The starting design is an antibody Fv modeled against the lipoyl-binding domain of the probable glycine cleavage system H protein from Natronomonas pharaonis. It sits across several strands of the target and reaches onto a neighboring helix.

Target sequence: VVRVGITDFAQDELGDIVFVELPSVGDRIEHEAEFGVIESIKAVSDLYAPVSGEVVAVNDDLEDAPELVNDDPFGDGWLLEVE

Starting design: VH: QVQLVQSGAEVKKPGASVKVSCKASGYTSTNLLIHWVRQAPGQGLEWMGWILIKRGISNYAQKVQGRVTMTADTSTSTAYMDLRSLRSDDTAVYYCARRQEGGLLDVWGQGTTVTVSS VL: DIVMTQTPLSLSVTPGQPASISCKSSQSLASSRGSRYVYWYLQKPGQPPQLLIYEVSKRFSGVPDRFSGSGSGTDFTLKISRVEAEDVGIYYCMQALVLIVTFGQGTKVEIK

In silico complex, binder last:
């Protein structure tokens, strides 16, 4: 099981994040393909999968607190888990 | 179901201010982003700005920058738009609308008519 | 800002005939996922705008299938296959590629 998040460089370029659009549990994502969207005060950016696999968990906190992706990208700001 | 209910019509003199409210109900999420859009008589839709209610973060259209302040009361899920130094060309219907992911403005308030006349 | 330009600005249509409205953006609205950031609204007299089409071509709930959207890049179209009396109003395209949204000028559709 691999946990997916964004890099510090990508987070810094986005500004404050206001929405995160993620796939559902059970969906498959493919390496280097889009799997979701981040909407920030600066831009709407596509998220690209770092690995292929089936989504087994999604961070439900991001619906109400998308700023966690900015504030804690390597902890509570995780996006999804893949197997 | 999600609803947006706006405050009532206002009549103002040039130079005054107006504050329009937009109360959201029927939500399960606290992450509410509200756009303000106005429409002068016989004219098209003009975007004025947005506010994220929970965080109070906002962004304004350049045309109204410096005259508008958007605020929110998280406890009542209410957004406010305060327009100052009113002119006759600010006469319009002012709408609030909820933005969903991907830019969808799916729920609109009923509109608030603001008339600016001397 | 991204400018959205609608043509025509006014249509007068015989009932039952088709109508087509063009919307062009000042810059490409394409992403790696294709074009998805264009929306169409209908504003009936005395009412707030109501959503018809989202993400270029998807009909919103309750919207009749006589309404269809298409397009990519900078060129987008709303079609009404058979205009009915209830379709009278002003149609707006909107882009939402960024949080700053912009609307076209509107196209007034009337029955003649």
């Amino acid at each position: 099981v691999v946990r997916v998040g964004i890099t510090d460089f990508a987070q810094d370029e986005l500004g404050d994040i206001v929405f995160v659009e993620l796939p559902s549990v059970g969906d498959r994502i493919e390496h280097e393909a889009e799997f979701g969207v981040i909407e920030s005060i600066k831009a709407v950016s596509d998220l690209y999968a770092p690995v292929s696999g089936e989504v087994v968990a999604v961070n439900d906190d991001l619906e109400d607190a998308p700023e966690l992706v900015n504030d804690d990208p390597f902890g509570d700001g995780w996006l999804l888990e893949v197997e | 179901q999600v609803q947006l209910v706006q405050s009532g019509a206002e009549v103002k003199k040039p130079g005054a201010s107006v504050k329009v409210s937009c109360k959201a109900s029927g939500y399960t999420s606290t992450n509410l982003l509200i756009h303000w859009v106005r429409q002068a008589p016989g004219q098209g839709l003009e975007w004025m700005g947005w506010i994220l209610i929970k965080r109070g973060i906002s962004n304004y259209a350049q045309k109204v920058q410096g005259r508008v302040t958007m605020t929110a009361d998280t406890s009542t899920s209410t957004a406010y738009m305060d327009l100052r130094s009113l002119r006759s060309d600010d006469t319009a219907v002012y709408y609030c609308a909820r933005r969903q992911e991907g830019g969808l403005l799916d729920v609109w308030g009923q509109g608030t008519t603001v008339t600016v006349s001397s | 800002d991204i400018v959205m330009t609608q043509t025509p600005l006014s249509l007068s249509v015989t009932p039952g005939q088709p109508a087509s409205i063009s919307c062009k953006s000042s810059q490409s609205l394409a992403s790696s996922r294709g074009s998805r950031y264009v929306y169409w609204y209908l504003q009936k007299p005395g009412q707030p705008p109501q959503l018809l089409i989202y993400e270029v071509s998807k009909r919103f709930s309750g919207v009749p299938d006589r309404f269809s959207g298409s397009g990519s890049g900078t060129d987008f179209t709303l079609k009404i296959s058979r205009v009915e009396a209830e379709d009278v109003g002003i149609y707006y395209c909107m882009q939402a590629l960024v949080l700053i949204v912009t609307f076209g000028q509107g196209t007034k559709v009337e029955i003649k």

Every structure here is modeled, and every verdict on binding is a prediction rather than a measurement. Numbering runs sequentially along each chain, with no antibody scheme. Binder residues are marked heavy or light, and all others belong to the target.

At the center, heavy Leu33, heavy Trp50 and heavy Leu52 cover the target's Phe19, Ile41 and Val18, respectively. Acidic residues surround this hydrophobic patch. CDR-H1 hydrogen-bonds to Asp64, heavy Arg55 pairs with Asp16, heavy Arg99 pairs with Glu39, and CDR-L1 reaches Glu21, Glu34 and Asp46. This design is the first reference, meaning the best so far, on which the next variant is built.

## Variant 1: heavy N31L and E101V

Heavy Asn31 hydrogen-bonds to the backbone of Val18 and Glu63 and rests against Asp64 and Pro66. Heavy Glu101 lies against Phe19 and the like-charged Glu21. With both made hydrophobic, the variant scores below the reference and is dropped.

The model settles on no reliable pose, so the new contacts cannot be read. Leucine cannot make asparagine's side-chain hydrogen bonds, which may outweigh any relief of repulsion near Glu21.

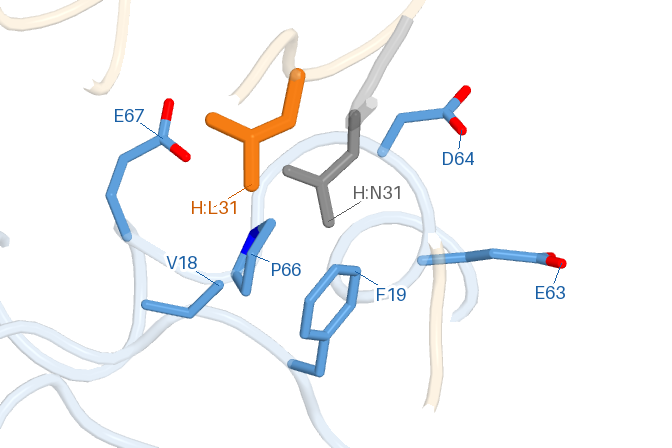
Heavy N31L, with the old side chain gray, the new one orange, and target residues including Val18, Glu63, Asp64 and Pro66 blue. The close-ups each come from a single predicted structure, whose polar contacts are dashed; the discussion ignores those that don't recur across predictions.

## Variant 2: heavy S29N and L33Y, light Y37F

Heavy Ser29 hydrogen-bonds to Asp64, heavy Leu33 sits on Phe19, and light Tyr37 only grazes Val44. This combination comes out far behind in the prediction, and the reference stays.

Again the placement is too uncertain to interpret. A bulky, polar-tipped tyrosine may fit poorly by Phe19, but its effect cannot be separated from the other edits.

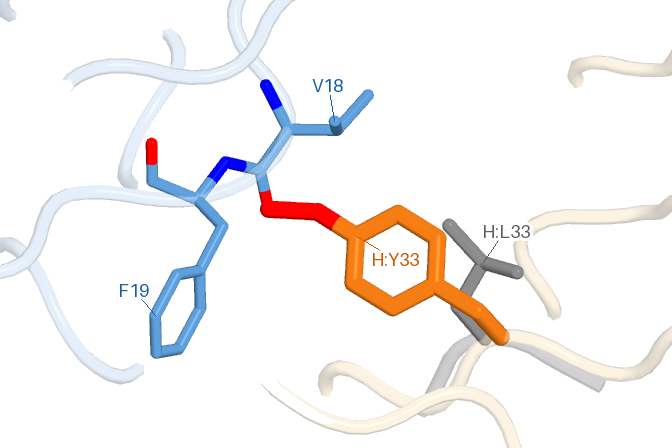
Heavy L33Y beside the target's Val18 and Phe19.

## Variant 3: heavy K54Y and E101K

Heavy Lys54 donates a hydrogen bond to the backbone of Asp64, while heavy Glu101 touches Phe19 and puts its negative charge beside Glu21. The variant scores above the reference, so both edits carry forward.

Heavy Lys101 still lies along Phe19 and Glu21 and adds a salt bridge to Glu63. Heavy Tyr54 makes no lasting contact, and heavy Thr30 now bonds to the backbone of Asp64. Turning repulsion into attraction is the likeliest source of the gain, though the charge reversal is not tested alone.

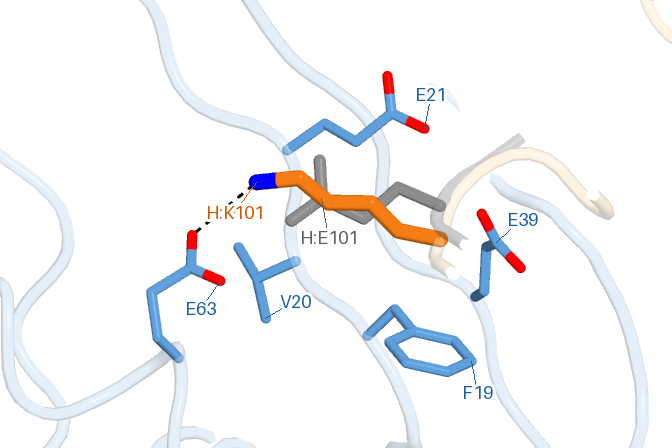
Heavy E101K among the target's Phe19, Glu21, Glu39 and Glu63.

## Variant 4: heavy I57L and L104W, light G34R

Heavy Ile57 leans on Asp16, whereas neither heavy Leu104 nor light Gly34 consistently reaches the target. The prediction puts this variant ahead, and it becomes the reference.

Light Arg34 forms a salt bridge with the target's Glu34, heavy Leu57 stays on Asp16, and heavy Trp104 remains off the interface. CDR-L3 gains packing against Lys42, Ala43 and Val44, although heavy Gly102 loses its backbone bond to Glu39. The new charge pair and the extra packing plausibly both help.

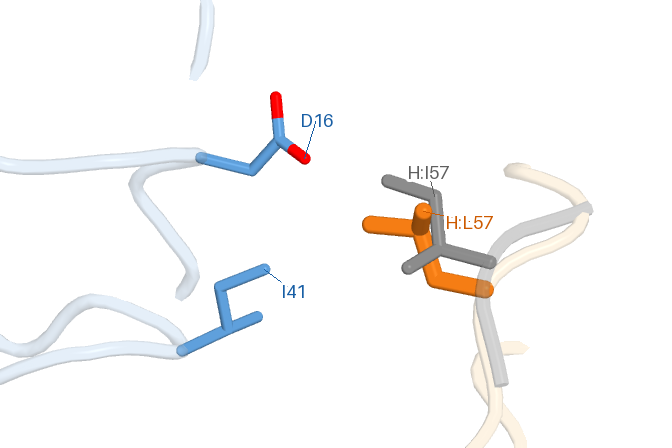
Heavy I57L with the target's Asp16 and Ile41.

## Variant 5: heavy R99S and Q100F, light Y37H

Heavy Arg99 lies on Phe19 while pairing with Glu39. Heavy Gln100 has no stable contact, and light Tyr37 now rests against Glu39 and Val44. Together the edits score far below the reference and are discarded.

Heavy Ser99 does not reach the target, and heavy Phe100 and light His37 only skim it. Heavy Leu33 also comes off Phe19. Removing an arginine that serves both the hydrophobic patch and its acidic border probably accounts for much of the drop.

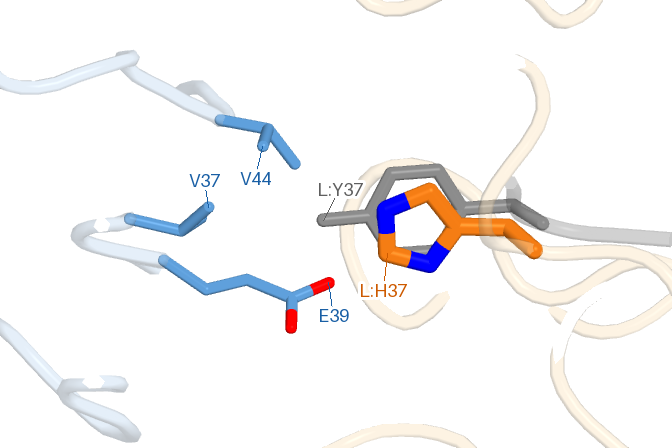
Light Y37H near the target's Val37, Glu39 and Val44.

## Variant 6: heavy N31M and Q100N, light V98W

Heavy Asn31 bonds to the backbone of Val18 and Glu63, heavy Gln100 stays clear of the target, and light Val98 touches Lys42 and Ala43. The result lands far behind in the prediction, leaving the reference in place.

Heavy Met31 fits against Val18, Asp64 and Pro66 without those hydrogen bonds, and the other edited positions keep their previous roles. Nearby, heavy Thr30, heavy Leu33 and heavy Leu52 lose contacts, which suggests that the asparagine helps seat this whole region.

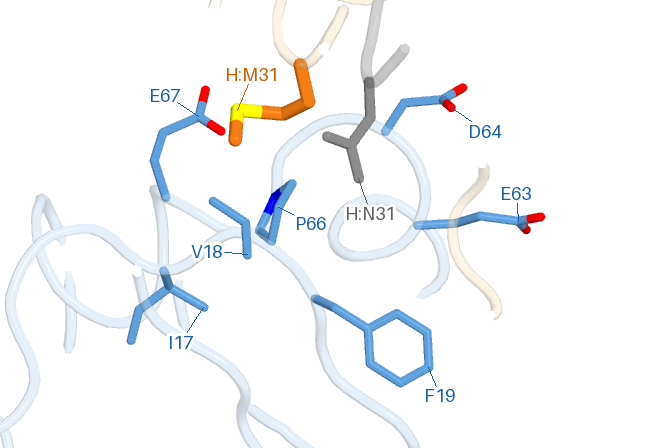
Heavy N31M with the target's Val18, Glu63, Asp64 and Pro66.

## Variant 7: heavy S29L and R99K, light L99T

Heavy Ser29 bonds to Asp64, heavy Arg99 engages Phe19 and Glu39, and light Leu99 covers Val18, Phe19 and Ile41. This variant scores far below the reference and is not kept.

Heavy Lys99 preserves the arginine's contacts, but heavy Leu29 offers Asp64 only packing, and the smaller light Thr99 hardly reaches the patch. CDR-L1 also loses polar links to Glu34 and Asp46. The cost may therefore be spread over several sites.

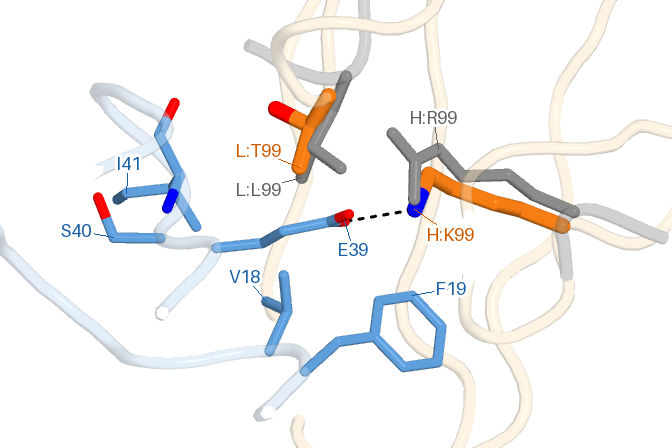
Light L99T and heavy R99K around the target's Val18, Phe19, Glu39 and Ile41.

## Variant 8: heavy L33F, light S32K and Y37R

Heavy Leu33 contacts Phe19, light Ser32 hydrogen-bonds to Asp46, and light Tyr37 lies against Glu39 and Val44. The variant comes out ahead in the prediction, and all three edits enter the reference.

The pose shifts. Light Arg37 forms salt bridges with Glu21 and Glu39, heavy Phe33 sits on Val18, and light Lys32 bonds to Glu34 through its own backbone. Light Arg33 gains hydrogen bonds to Glu34 and the backbone of Phe35. In exchange, light Arg34 leaves Glu34 and heavy Asn31 lets go of Glu63. A positive charge between neighboring glutamates is an appealing explanation, but the rearrangement prevents crediting any single edit.

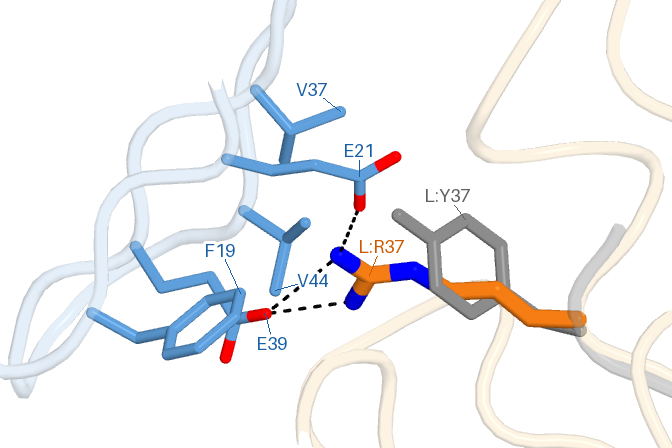
Light Y37R, with the old binder laid onto the new pose, near the target's Phe19, Glu21, Glu39 and Val44.

## Variant 9: heavy L57D, light R34K and L99G

In the shifted pose, heavy Leu57 touches Asp16, and light Leu99 meets Lys42 and Val44. Light Arg34 stretches over Val37 and Val44 to pair with Asp46. The edited design falls far behind in the prediction and is set aside.

Heavy Asp57 touches Ile41 but brings a like charge up to Asp16. Light Lys34 contacts Val44 and Asp46 without the salt bridge, and light Gly99 has no side chain to pack. Any of these could contribute.

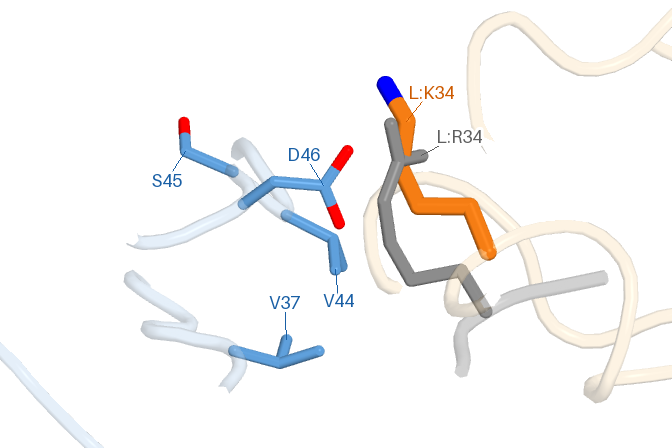
Light R34K with the target's Val37, Val44, Ser45 and Asp46.

## Variant 10: heavy K101F, light S31K and L99I

By now heavy Lys101 only brushes Phe19. Light Ser31 hydrogen-bonds to Asp46, and light Leu99 rests on Lys42 and Val44. The variant scores below the reference, which is retained.

Heavy Phe101 finds little to pack against, and light Ile99 moves to Ala43. Light Lys31 gives up the Asp46 bond without gaining a salt bridge, so added positive charge seems to need suitable geometry even on this acidic surface.

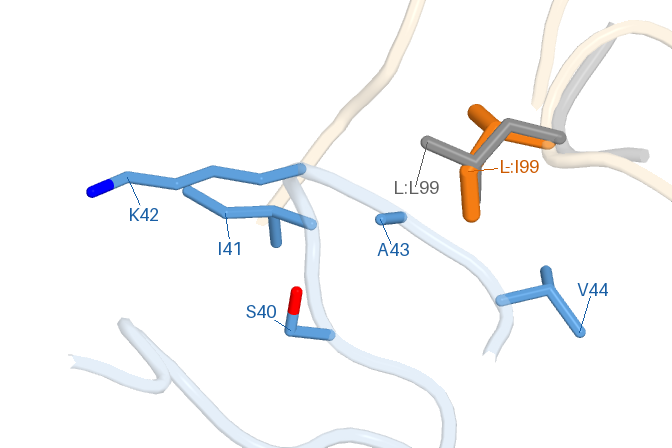
Light L99I beside the target's stretch from Ser40 to Val44.

## Variant 11: heavy F33Y, L52F and L57Y

Heavy Phe33 and heavy Leu52 both press on Val18, with heavy Leu57 against Asp16. Enlarging all three leaves the variant far behind in the prediction, and none is kept.

No dependable pose emerges, so crowding around Val18 is only a guess. Tyrosine at heavy position 33 also accompanies an uncertain pose in variant 2, which casts suspicion on it without isolating it.

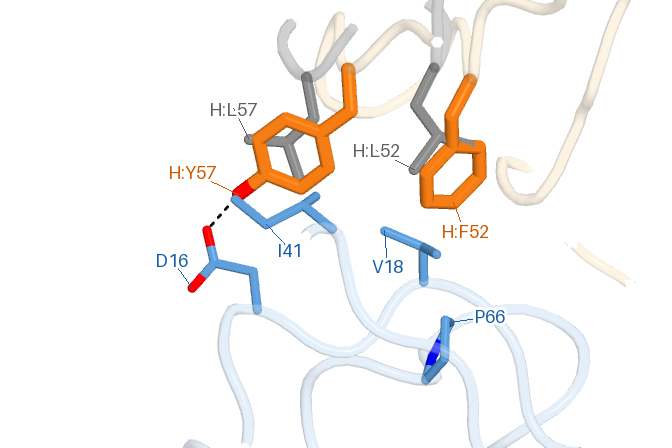
Heavy L57Y and L52F with the target's Asp16, Val18, Ile41 and Pro66.

## Variant 12: heavy R55K and S58R, light R33N

Heavy Arg55 bonds to the backbone of Ile17 and pairs with Glu67, while heavy Ser58 grazes Ile41. Light Arg33 hydrogen-bonds to Glu34 and Phe35 and runs along Phe35, Gly36 and Val37. These edits score far below the reference and are dropped.

Heavy Lys55 keeps the Glu67 salt bridge but trades Ile17 for the backbone of Asp64. Heavy Arg58 finds no steady partner, and light Asn33 makes only faint contact. Losing the long light-chain arginine's packing and bonds is probably a substantial part of the cost.

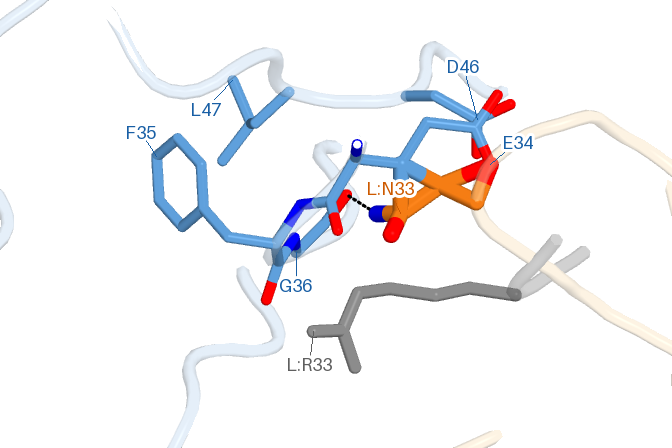
Light R33N, with the old binder laid onto the new pose, by the target's Glu34, Phe35, Gly36 and Asp46.

## Variant 13: heavy S29H, W50M and S58M

Heavy Ser29 bonds to Asp64, heavy Trp50 spans Val18 and Ile41, and heavy Ser58 sits at the edge of Ile41. The prediction places the variant far behind, so the reference stands.

Heavy His29 retains the hydrogen bond, while both methionines only skim Ile41. The clearest loss is the broad tryptophan ring, whose hydrophobic coverage a slender, flexible side chain apparently cannot replace.

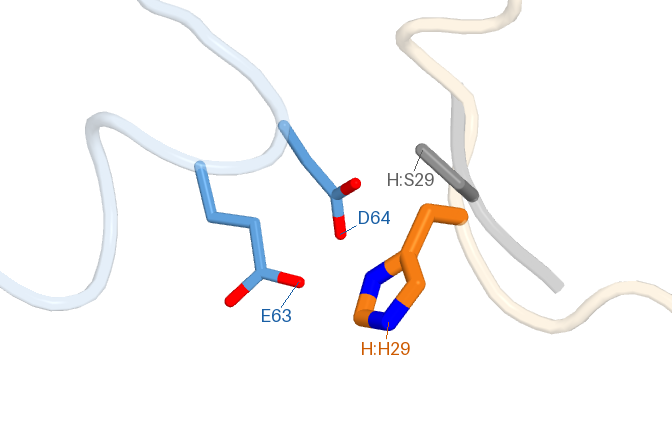
Heavy S29H next to the target's Glu63 and Asp64.

## Variant 14: heavy N31S and R99K, light S31T

Heavy Asn31 bonds to the Val18 backbone and touches Asp64 and Pro66. Heavy Arg99 holds Phe19 and Glu39, and light Ser31 bonds to Asp46. The variant scores far below the reference and goes no further.

Heavy Ser31 keeps only the Asp64 packing, heavy Lys99 scarcely meets its partners, and light Thr31 touches Asp46 without a hydrogen bond. Each swap is chemically conservative, but these polar contacts seem to depend on exact reach and orientation.

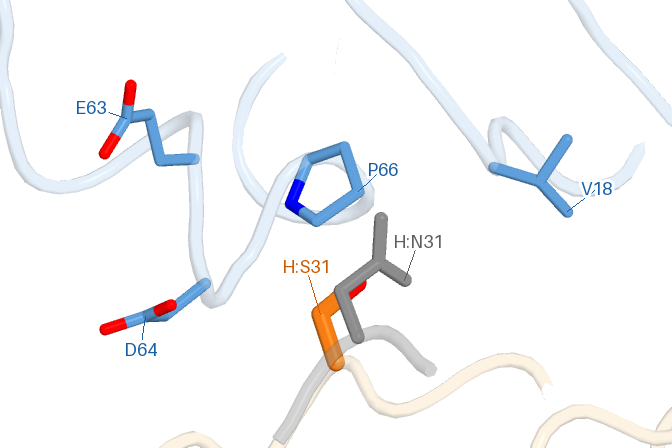
Heavy N31S with the target's Val18, Glu63, Asp64 and Pro66.

## Variant 15: heavy R99F, light R34T

Each arginine combines packing with a salt bridge: heavy Arg99 with Phe19 and Glu39, and light Arg34 with Val37, Val44 and Asp46. Replacing them puts the design far behind in the prediction, and the reference is unchanged.

Heavy Phe99 still touches Phe19 and light Thr34 still touches Val37, but the salt bridges vanish and CDR-L1 loses its bonds to Glu34. Packing alone appears to be a poor substitute.

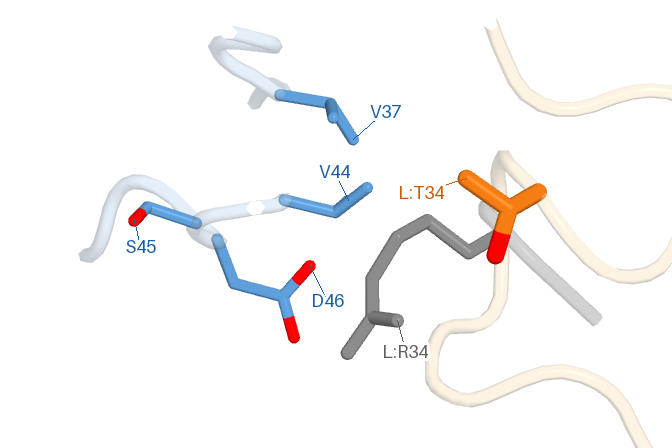
Light R34T near the target's Val37, Val44, Ser45 and Asp46.

## Variant 16: heavy R55K, light R37Y and L99I

Heavy Arg55 links Ile17 and Glu67, light Arg37 pairs with Glu21 and Glu39, and light Leu99 meets Lys42 and Val44. This set scores below the reference and is not adopted.

Light Tyr37, the original residue, now has no stable contact. Heavy Lys55 again keeps Glu67 while exchanging Ile17 for Asp64, and light Ile99 lies against Glu39, Ala43 and Val44. The missing light-chain salt bridges are a likely cause, although light Arg34 also loses packing.

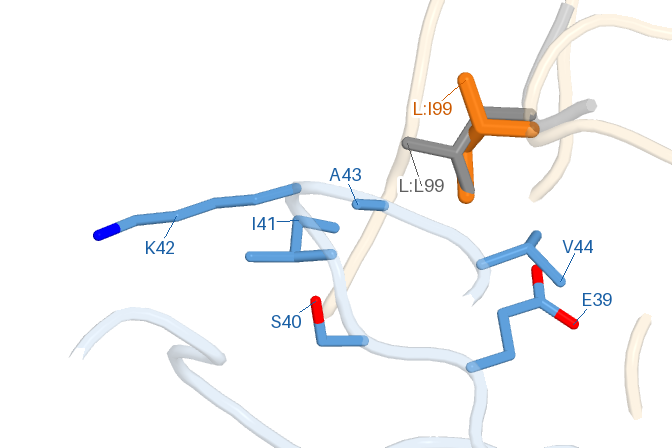
Light L99I alongside the target's residues from Glu39 to Val44.

## What the predictions favor

The best design overall is variant 8, which scores far above the start and has a confidently modeled interface. It carries heavy L33F, K54Y, I57L, E101K and L104W, plus light S32K, G34R and Y37R.

Final design: VH: QVQLVQSGAEVKKPGASVKVSCKASGYTSTNLFIHWVRQAPGQGLEWMGWILIYRGLSNYAQKVQGRVTMTADTSTSTAYMDLRSLRSDDTAVYYCARRQKGGWLDVWGQGTTVTVSS VL: DIVMTQTPLSLSVTPGQPASISCKSSQSLASKRRSRRVYWYLQKPGQPPQLLIYEVSKRFSGVPDRFSGSGSGTDFTLKISRVEAEDVGIYYCMQALVLIVTFGQGTKVEIK

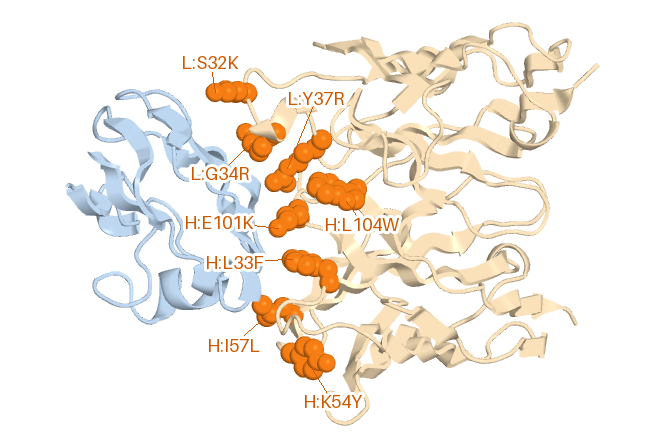
The whole final complex, with the target pale blue, the binder pale orange, and side chains that differ from the start as orange spheres.

Because the edits come in groups, preferences at single positions are inferences. Heavy Tyr54 and heavy Trp104 may be passengers, and heavy Lys101 loses its early salt bridge by the final pose.

At the center, the predictions favor hydrophobic cover: heavy Phe33, heavy Trp50 and heavy Leu52 over the Val18 and Ile41 patch, with light Leu99 against Lys42 and Val44. Around it they favor arginines, with heavy Arg55 at Glu67, heavy Arg99 at Phe19 and Glu39, light Arg34 at Asp46, light Arg37 at Glu21 and Glu39, and light Arg33 along Glu34 to Val37. Compact polar side chains complete the fit: heavy Ser29 and heavy Thr30 at Asp64, heavy Asn31 at the Val18 backbone, and light Ser31 at Asp46.

The predictions argue against placing acids beside Asp16 or Glu21, shrinking heavy Trp50 or light Leu99, and adding further bulk around Val18. They also discourage replacing heavy Asn31 or the engaged arginines, even with close relatives such as serine or lysine.